The target is the small ribosomal subunit protein uS8 from Alphaproteobacteria.

Target sequence: MVVTDTISDMLTTIRNGLLLSKEFVKTPSSKIKLNLLKILQEEGFIKSFKENEIKKGIKEIKIDLSYTNGKPAIKIISRISKPGRRVYSKLKDLPSYFKGYGVTIVTTSKGIMTDKKARLENLSGEILCQVF

Starting nanobody, numbered sequentially along the chain: QVQLQESGGGLVQAGGSLRLSCAASAASISTYNIGWYRQAPGKERAAAAAALTSGKLLAADSVKGRFTISRDNAKNTVYLQMNSLKPEDTAVYYCAAIPPEYLEADYWGQGTQVTVSS

Predicted structure:
Amino acid sequence: MVVTDTISDMLTTIRNGLLLSKEFVKTPSSKIKLNLLKILQEEGFIKSFKENEIKKGIKEIKIDLSYTNGKPAIKIISRISKPGRRVYSKLKDLPSYFKGYGVTIVTTSKGIMTDKKARLENLSGEILCQVF
Amino acid sequence: QVQLQESGGGLVQAGGSLRLSCAASAASISTYNIGWYRQAPGKERAAAAAALTSGKLLAADSVKGRFTISRDNAKNTVYLQMNSLKPEDTAVYYCAAIPPEYLEADYWGQGTQVTVSS
């Protein structure tokens, strides 16, 4: 049985779009994607995103990609936890990504947040992805 | 350290074809995404096509259907077949090796000039 990883699919869509210098990409909508994209926008990795209904009950997200001086705002984007291979971390085990320049995005009991916010709130959780 | 060398550029009439090669040495390219980029006079370098380690082939909208990228890991070489060339395809073409999940290349070739006359 093949385990579908919709977060990995979205991250790949973003990566491929950035490799080709596209202005935007589109991905099927889900709640976890919207929450993840909100963090990416707040951290300056994407310009914006908008959910649109393209058919009855079918929603899509348009993700406006961000570039600085013609280069992608995202330098590295990695999927860490996947269906069938969950990666969990305690506060003390959360790595300092790229000497503090990157962001580790985690899902916790209080929702999706950055590793910095999780440490401030004394939370642990599953590491979803890392972005730099 | 991977060293990349492009070849196959030149002068060609509009409607013609060229095949660019990007030969790698010093290390294998099998673990890199390989991109072809081009820089027209007075413009920024832009991606034209890429061959991903997954086997997926990407092409920019401006060249889709005309350019075909292929990878031969055994020969440590990537090719760009350019058909139906237009004057606006005139540029210096570069190949680049990009680590998986990265969006910036670690290594660049020296570039090869492609000139398409009308």

Every structure and outcome below is a computational prediction, and none comes from an experiment.

## Round 1: positions 101, 103 and 104

Q: What does Glu101→Leu/Leu103→Val/Glu104→Tyr do in the binder's CDR3?

A: The combination is predicted to be neutral, so the starting design remains the parent, the best design so far. Glu101 lies against target Arg15 and hydrogen-bonds to Ser78 and, backbone to backbone, to Ile77. Leu101 loses those bonds and only grazes the area. Val103 keeps leucine's backbone bond to target Lys75 and its contacts with Arg15, Leu18, Pro72 and Ile74, but not Leu19, which binder Ile98 now meets. Tyr104 rests against target Pro72 and Lys75, engaging more than glutamate does. Gains may be offsetting losses.

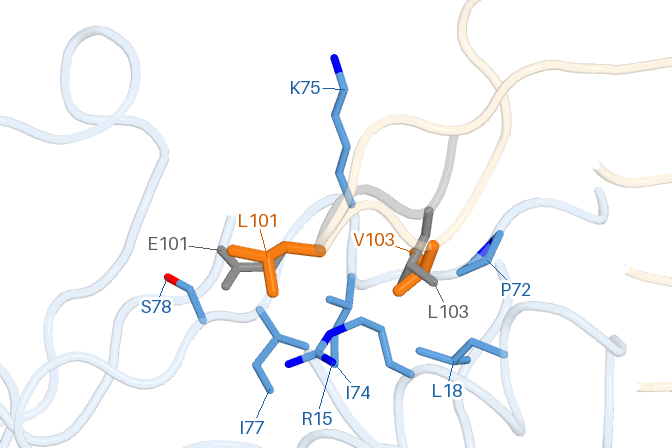
Leu103→Val and Glu101→Leu, with old side chains in gray, new ones in orange, and target residues including Arg15, Leu18, Lys75 and Ser78 in blue. In every panel, a dashed line is a polar contact in that particular model; the text goes by what most predictions agree on, which may be fewer bonds.

## Round 2: position 58

Q: How does Leu58→Phe fare in CDR2?

A: It is predicted to be strongly deleterious and is dropped. Leu58 sits against Asn16 and Leu20 on a target helix, whereas the phenylalanine variant cannot be placed reliably. Both residues are hydrophobic, so the ring's size or shape is the likely difficulty.

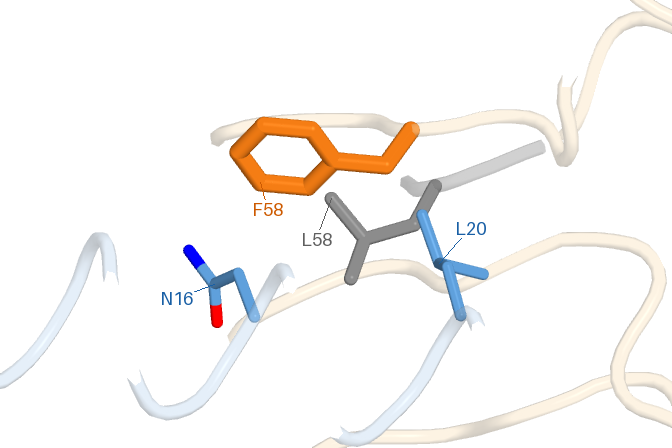
Leu58→Phe beside target Asn16 and Leu20.

## Round 3: positions 53, 56 and 101

Q: What comes of Thr53→Val/Lys56→Ser in CDR2, made together with Glu101→Asp in CDR3?

A: The set is predicted to be beneficial, and all three replacements enter the parent. Asp101 keeps the bonds to target Ile77 and Ser78 and adds a salt bridge with Arg15, perhaps because the shorter side chain positions its charge better. Position 53 has no stable contact before or after, and Ser56 gives up lysine's faint touch on target Asn16. The salt bridge is an appealing explanation, but no replacement here is tested alone.

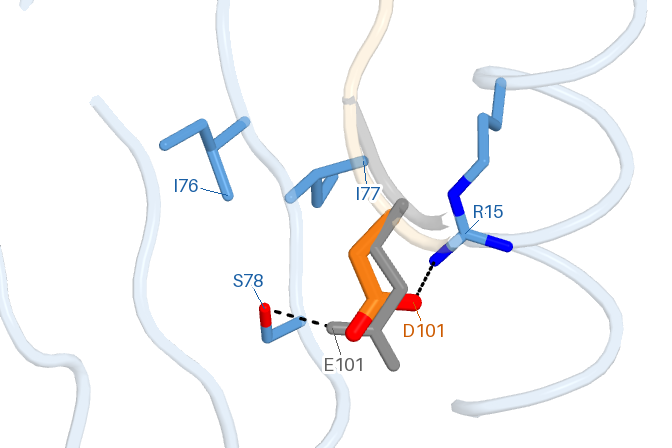
Glu101→Asp with target Arg15, Ile76, Ile77 and Ser78.

## Round 4: position 103

Q: What happens with Leu103→Trp?

A: A strongly deleterious effect is predicted, and the parent keeps leucine. That leucine nestles between the target helix bearing Arg15, Leu18 and Leu19 and the stretch from Pro72 to Lys75. With tryptophan, no trustworthy binding arrangement emerges, which suggests too little room for its double ring.

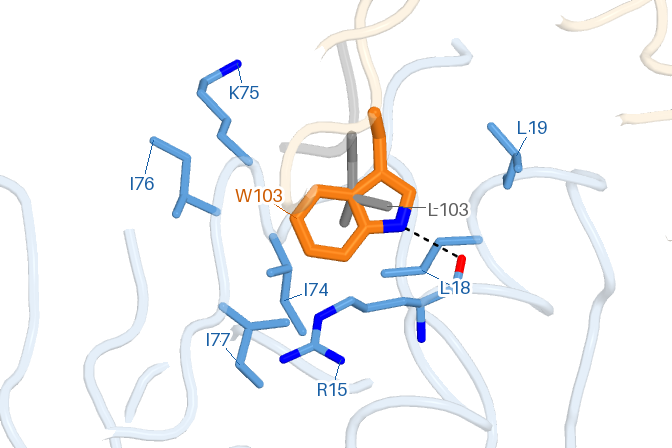
Leu103→Trp among target Arg15, Leu18, Leu19, Ile74 and Lys75.

## Round 5: position 103

Q: And what about Leu103→Asn?

A: This is also predicted to be strongly deleterious and is discarded. The model cannot settle on a complex. Asparagine is close to leucine in size, but its polar amide probably suits the largely nonpolar surroundings of target Leu18, Leu19, Pro72 and Ile74 poorly.

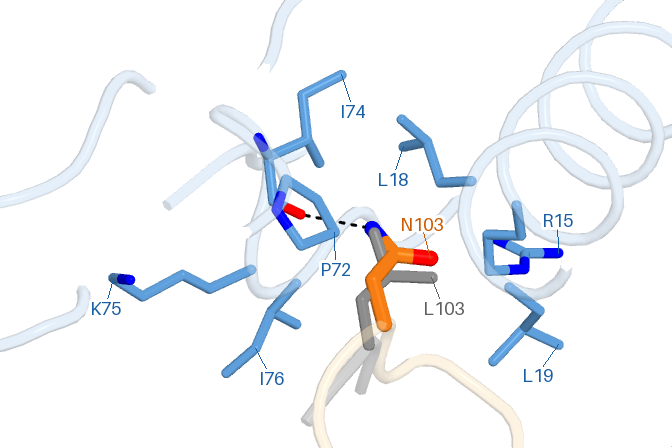
Leu103→Asn among target Leu18, Leu19, Pro72, Ile74 and Lys75.

## Round 6: position 102

Q: What is the effect of Tyr102→His in CDR3?

A: The replacement is predicted to be beneficial and joins the parent. Histidine's smaller ring leans on Ile76 in a target strand, just as tyrosine's does, while binder Leu103 loses touch with target Ile74. These contacts do not explain the gain.

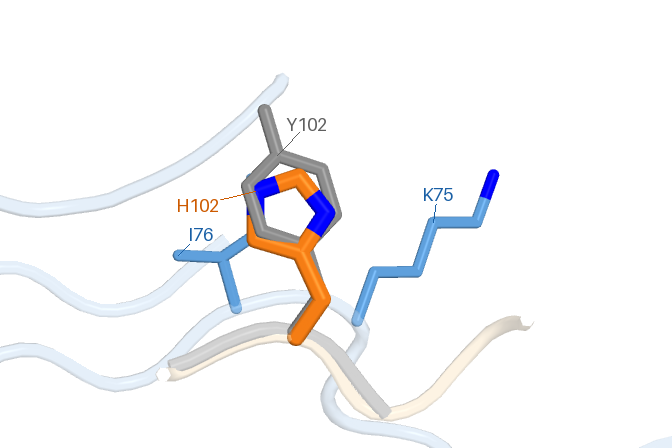
Tyr102→His next to target Lys75 and Ile76.

## Round 7: position 103

Q: How does Leu103→Ile compare with the parent?

A: It is predicted to be beneficial and is carried forward. Ile103 preserves the backbone bond to target Lys75 and the contacts with Arg15, Leu18 and Pro72, and it trades Leu19 for Ile74. Binder framework residue Ala47 meanwhile shifts from target Leu20 to Leu19. Isoleucine branches nearer the backbone and favors an extended conformation, which may suit a residue paired with a target strand.

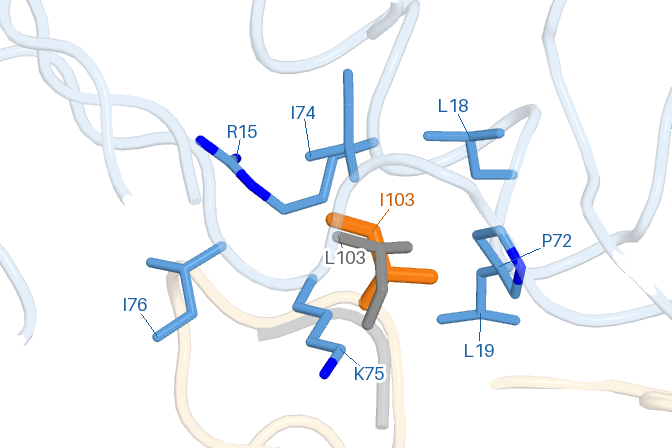
Leu103→Ile among target Arg15, Leu18, Leu19, Pro72, Ile74 and Lys75.

## Round 8: position 101

Q: What follows from Asp101→Pro?

A: Proline is predicted to be strongly deleterious, so aspartate stays. The salt bridge with target Arg15 and the bonds to Ile77 and Ser78 vanish, leaving contact with Ile76. New contacts of binder Ala47 with target Leu20 and binder Glu104 with target Lys71 do not compensate. Proline has neither a charge nor a backbone NH. Since the Leu101 variant of round 1 loses hydrogen bonds without a net penalty, the missing salt bridge or a constrained loop may contribute here.

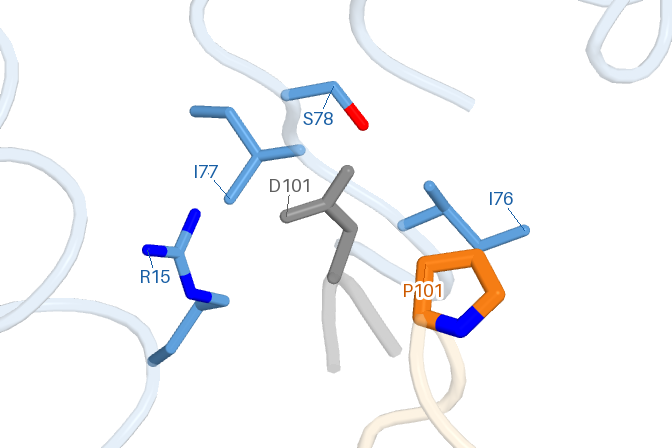
Asp101→Pro with target Arg15, Ile76, Ile77 and Ser78.

## Round 9: position 58

Q: What does Leu58→Ser do?

A: It is predicted to be strongly deleterious and is left behind. Serine loses target Asn16 and merely brushes Leu20. A small polar side chain apparently cannot cover the helix surface as leucine does.

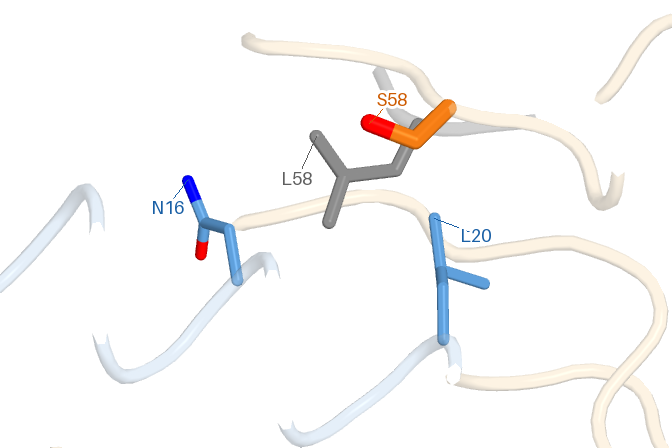
Leu58→Ser beside target Asn16 and Leu20.

## Round 10: position 58

Q: How does the design respond to Leu58→Arg?

A: The predicted effect is strongly deleterious, and Leu58 is retained. No dependable complex is found, so arginine's contacts are unknown. A long, charged side chain is plausibly a poor substitute for leucine against target Asn16 and the nonpolar Leu20.

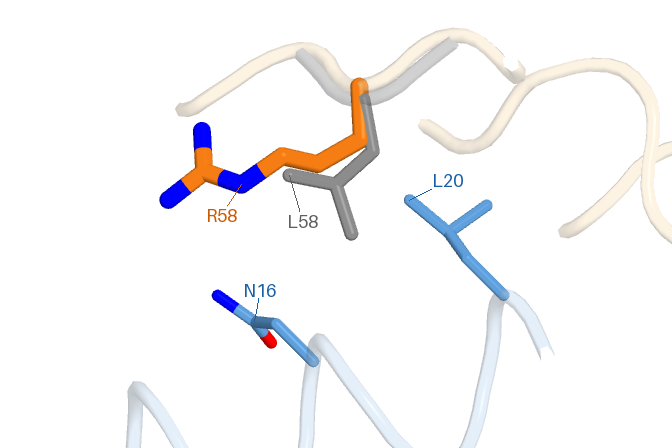
Leu58→Arg near target Asn16 and Leu20, with the variant overlaid on the parent's pose.

## Round 11: positions 50, 58 and 101

Q: What results from Ala50→Glu/Leu58→Pro/Asp101→Tyr, spanning CDR2 and CDR3?

A: Together they are predicted to be strongly deleterious, and none is kept. The binder's placement becomes uncertain. Glu50 brings a charge where alanine meets target Leu19, Pro58 removes the leucine that covers Asn16 and Leu20, and Tyr101 cannot form a salt bridge with Arg15. Any or all could be responsible.

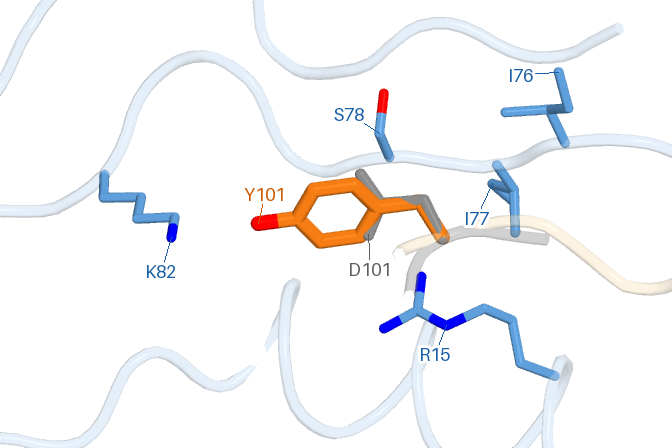
Asp101→Tyr with target Arg15, Ile76, Ile77, Ser78 and Lys82.

## Round 12: positions 99, 102 and 106

Q: How does Pro99→Glu/His102→Tyr/Asp106→Ala in CDR3 turn out?

A: This set is predicted to be neutral, leaving the parent unchanged. Positions 99 and 106 make no lasting target contact in either form. Tyr102 lies against target Ile76 as histidine does, and binder Asp101 gains a packing contact with target Ile77. Histidine's advantage in round 6 may depend on context or be masked by the accompanying replacements.

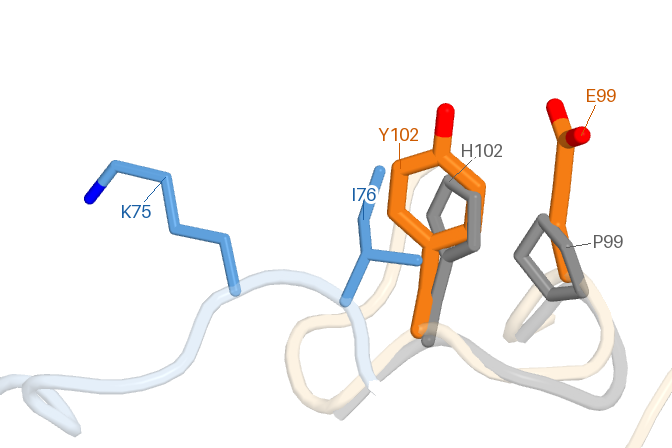
His102→Tyr and Pro99→Glu, with target Lys75 and Ile76.

## Round 13: position 103

Q: What is the outcome of Ile103→Met?

A: Methionine is predicted to be strongly deleterious, and isoleucine stays. Met103 touches the same target residues and keeps the backbone bond to Lys75. Elsewhere, however, binder Asp101 loses its salt bridge with target Arg15, and binder Ala47 moves from target Leu19 back to Leu20. The longer, unbranched side chain may nudge the interface out of alignment.

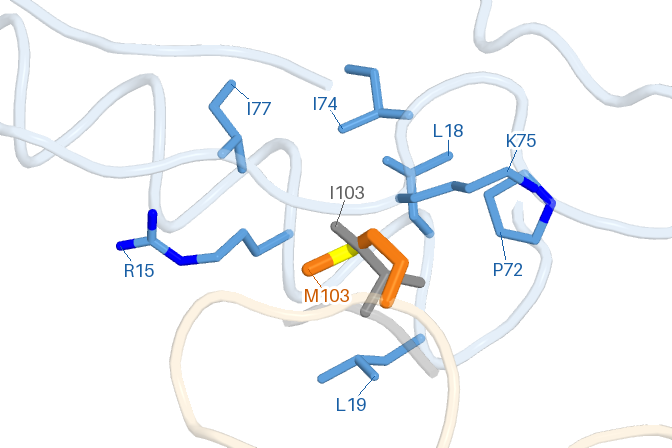
Ile103→Met among target Arg15, Leu18, Pro72, Ile74 and Lys75.

## Round 14: position 104

Q: What does Glu104→Leu bring?

A: The replacement is predicted to be neutral and is not adopted. Glutamate and leucine both rest against Pro72 in a target loop, suggesting that this contact does not depend on charge.

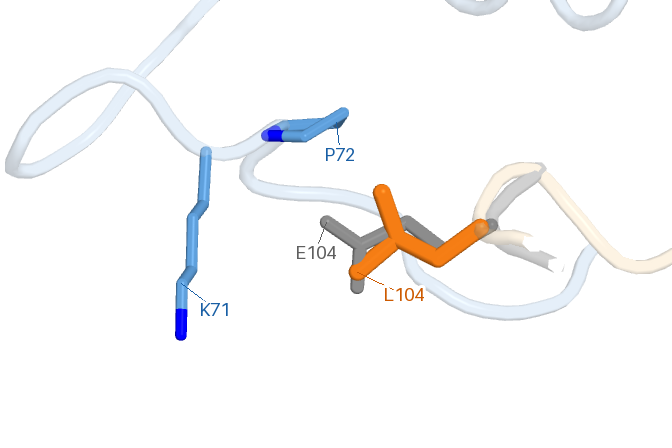
Glu104→Leu beside target Lys71 and Pro72.

## Round 15: positions 58, 101 and 103

Q: What happens with Leu58→His/Asp101→Tyr/Ile103→Glu?

A: The prediction is strongly deleterious, so the parent stands. The variant has no reliable docking position. His58 puts a polar ring in place of the leucine by target Leu20, Tyr101 removes the charge paired with Arg15, and Glu103 introduces a charge where isoleucine meets Leu18 and Ile74. Their separate effects cannot be resolved.

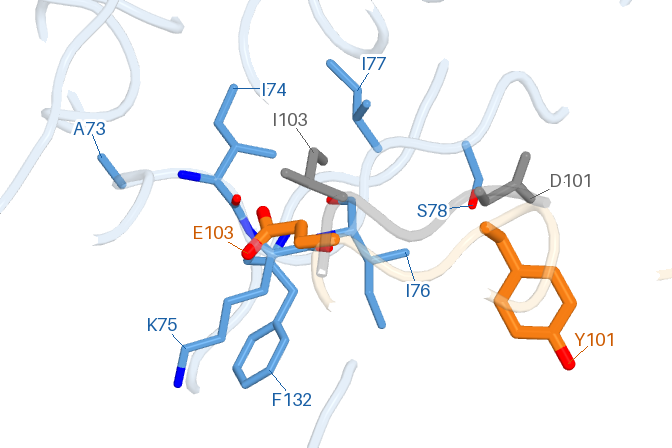
Ile103→Glu and Asp101→Tyr near target Ile74, Lys75, Ile76, Ile77 and Ser78, with the variant overlaid on the parent's pose.

## What the target wants

The best design is the parent from round 7, carrying Thr53→Val/Lys56→Ser/Glu101→Asp/Tyr102→His/Leu103→Ile. It is predicted to be a large improvement on the start, and its interface is modelled with confidence.

Final sequence: QVQLQESGGGLVQAGGSLRLSCAASAASISTYNIGWYRQAPGKERAAAAAALVSGSLLAADSVKGRFTISRDNAKNTVYLQMNSLKPEDTAVYYCAAIPPDHIEADYWGQGTQVTVSS

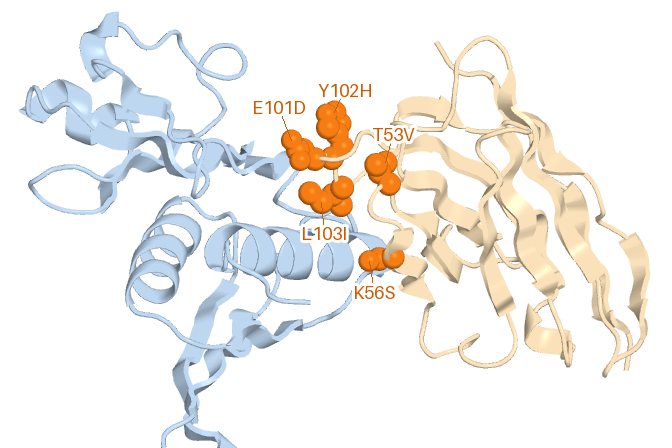
The final complex, with the target in pale blue, the binder in pale orange and side chains that differ from the start as orange spheres.

The predictions favor a CDR3 whose backbone hydrogen-bonds to target Lys75 and Ile77. At binder position 101 they favor aspartate, which pairs with target Arg15 and bonds to Ser78. At 102 they favor a ring against target Ile76, with histidine ahead of tyrosine when compared alone. At 103 they favor a compact, branched hydrophobic side chain, with isoleucine the best of those tried.

On the target helix, the predictions favor binder Leu58 against Asn16 and Leu20, while binder Ala47, Ala50 and Ile98 cover Leu19. Binder positions 99, 104 and 106 appear more forgiving.

The replacements to avoid, by these predictions, are proline at 101, tryptophan, asparagine or methionine at 103, and phenylalanine, serine or arginine at 58. Matching hydrophobicity alone appears insufficient at 58 and 103, where size and shape also seem to matter.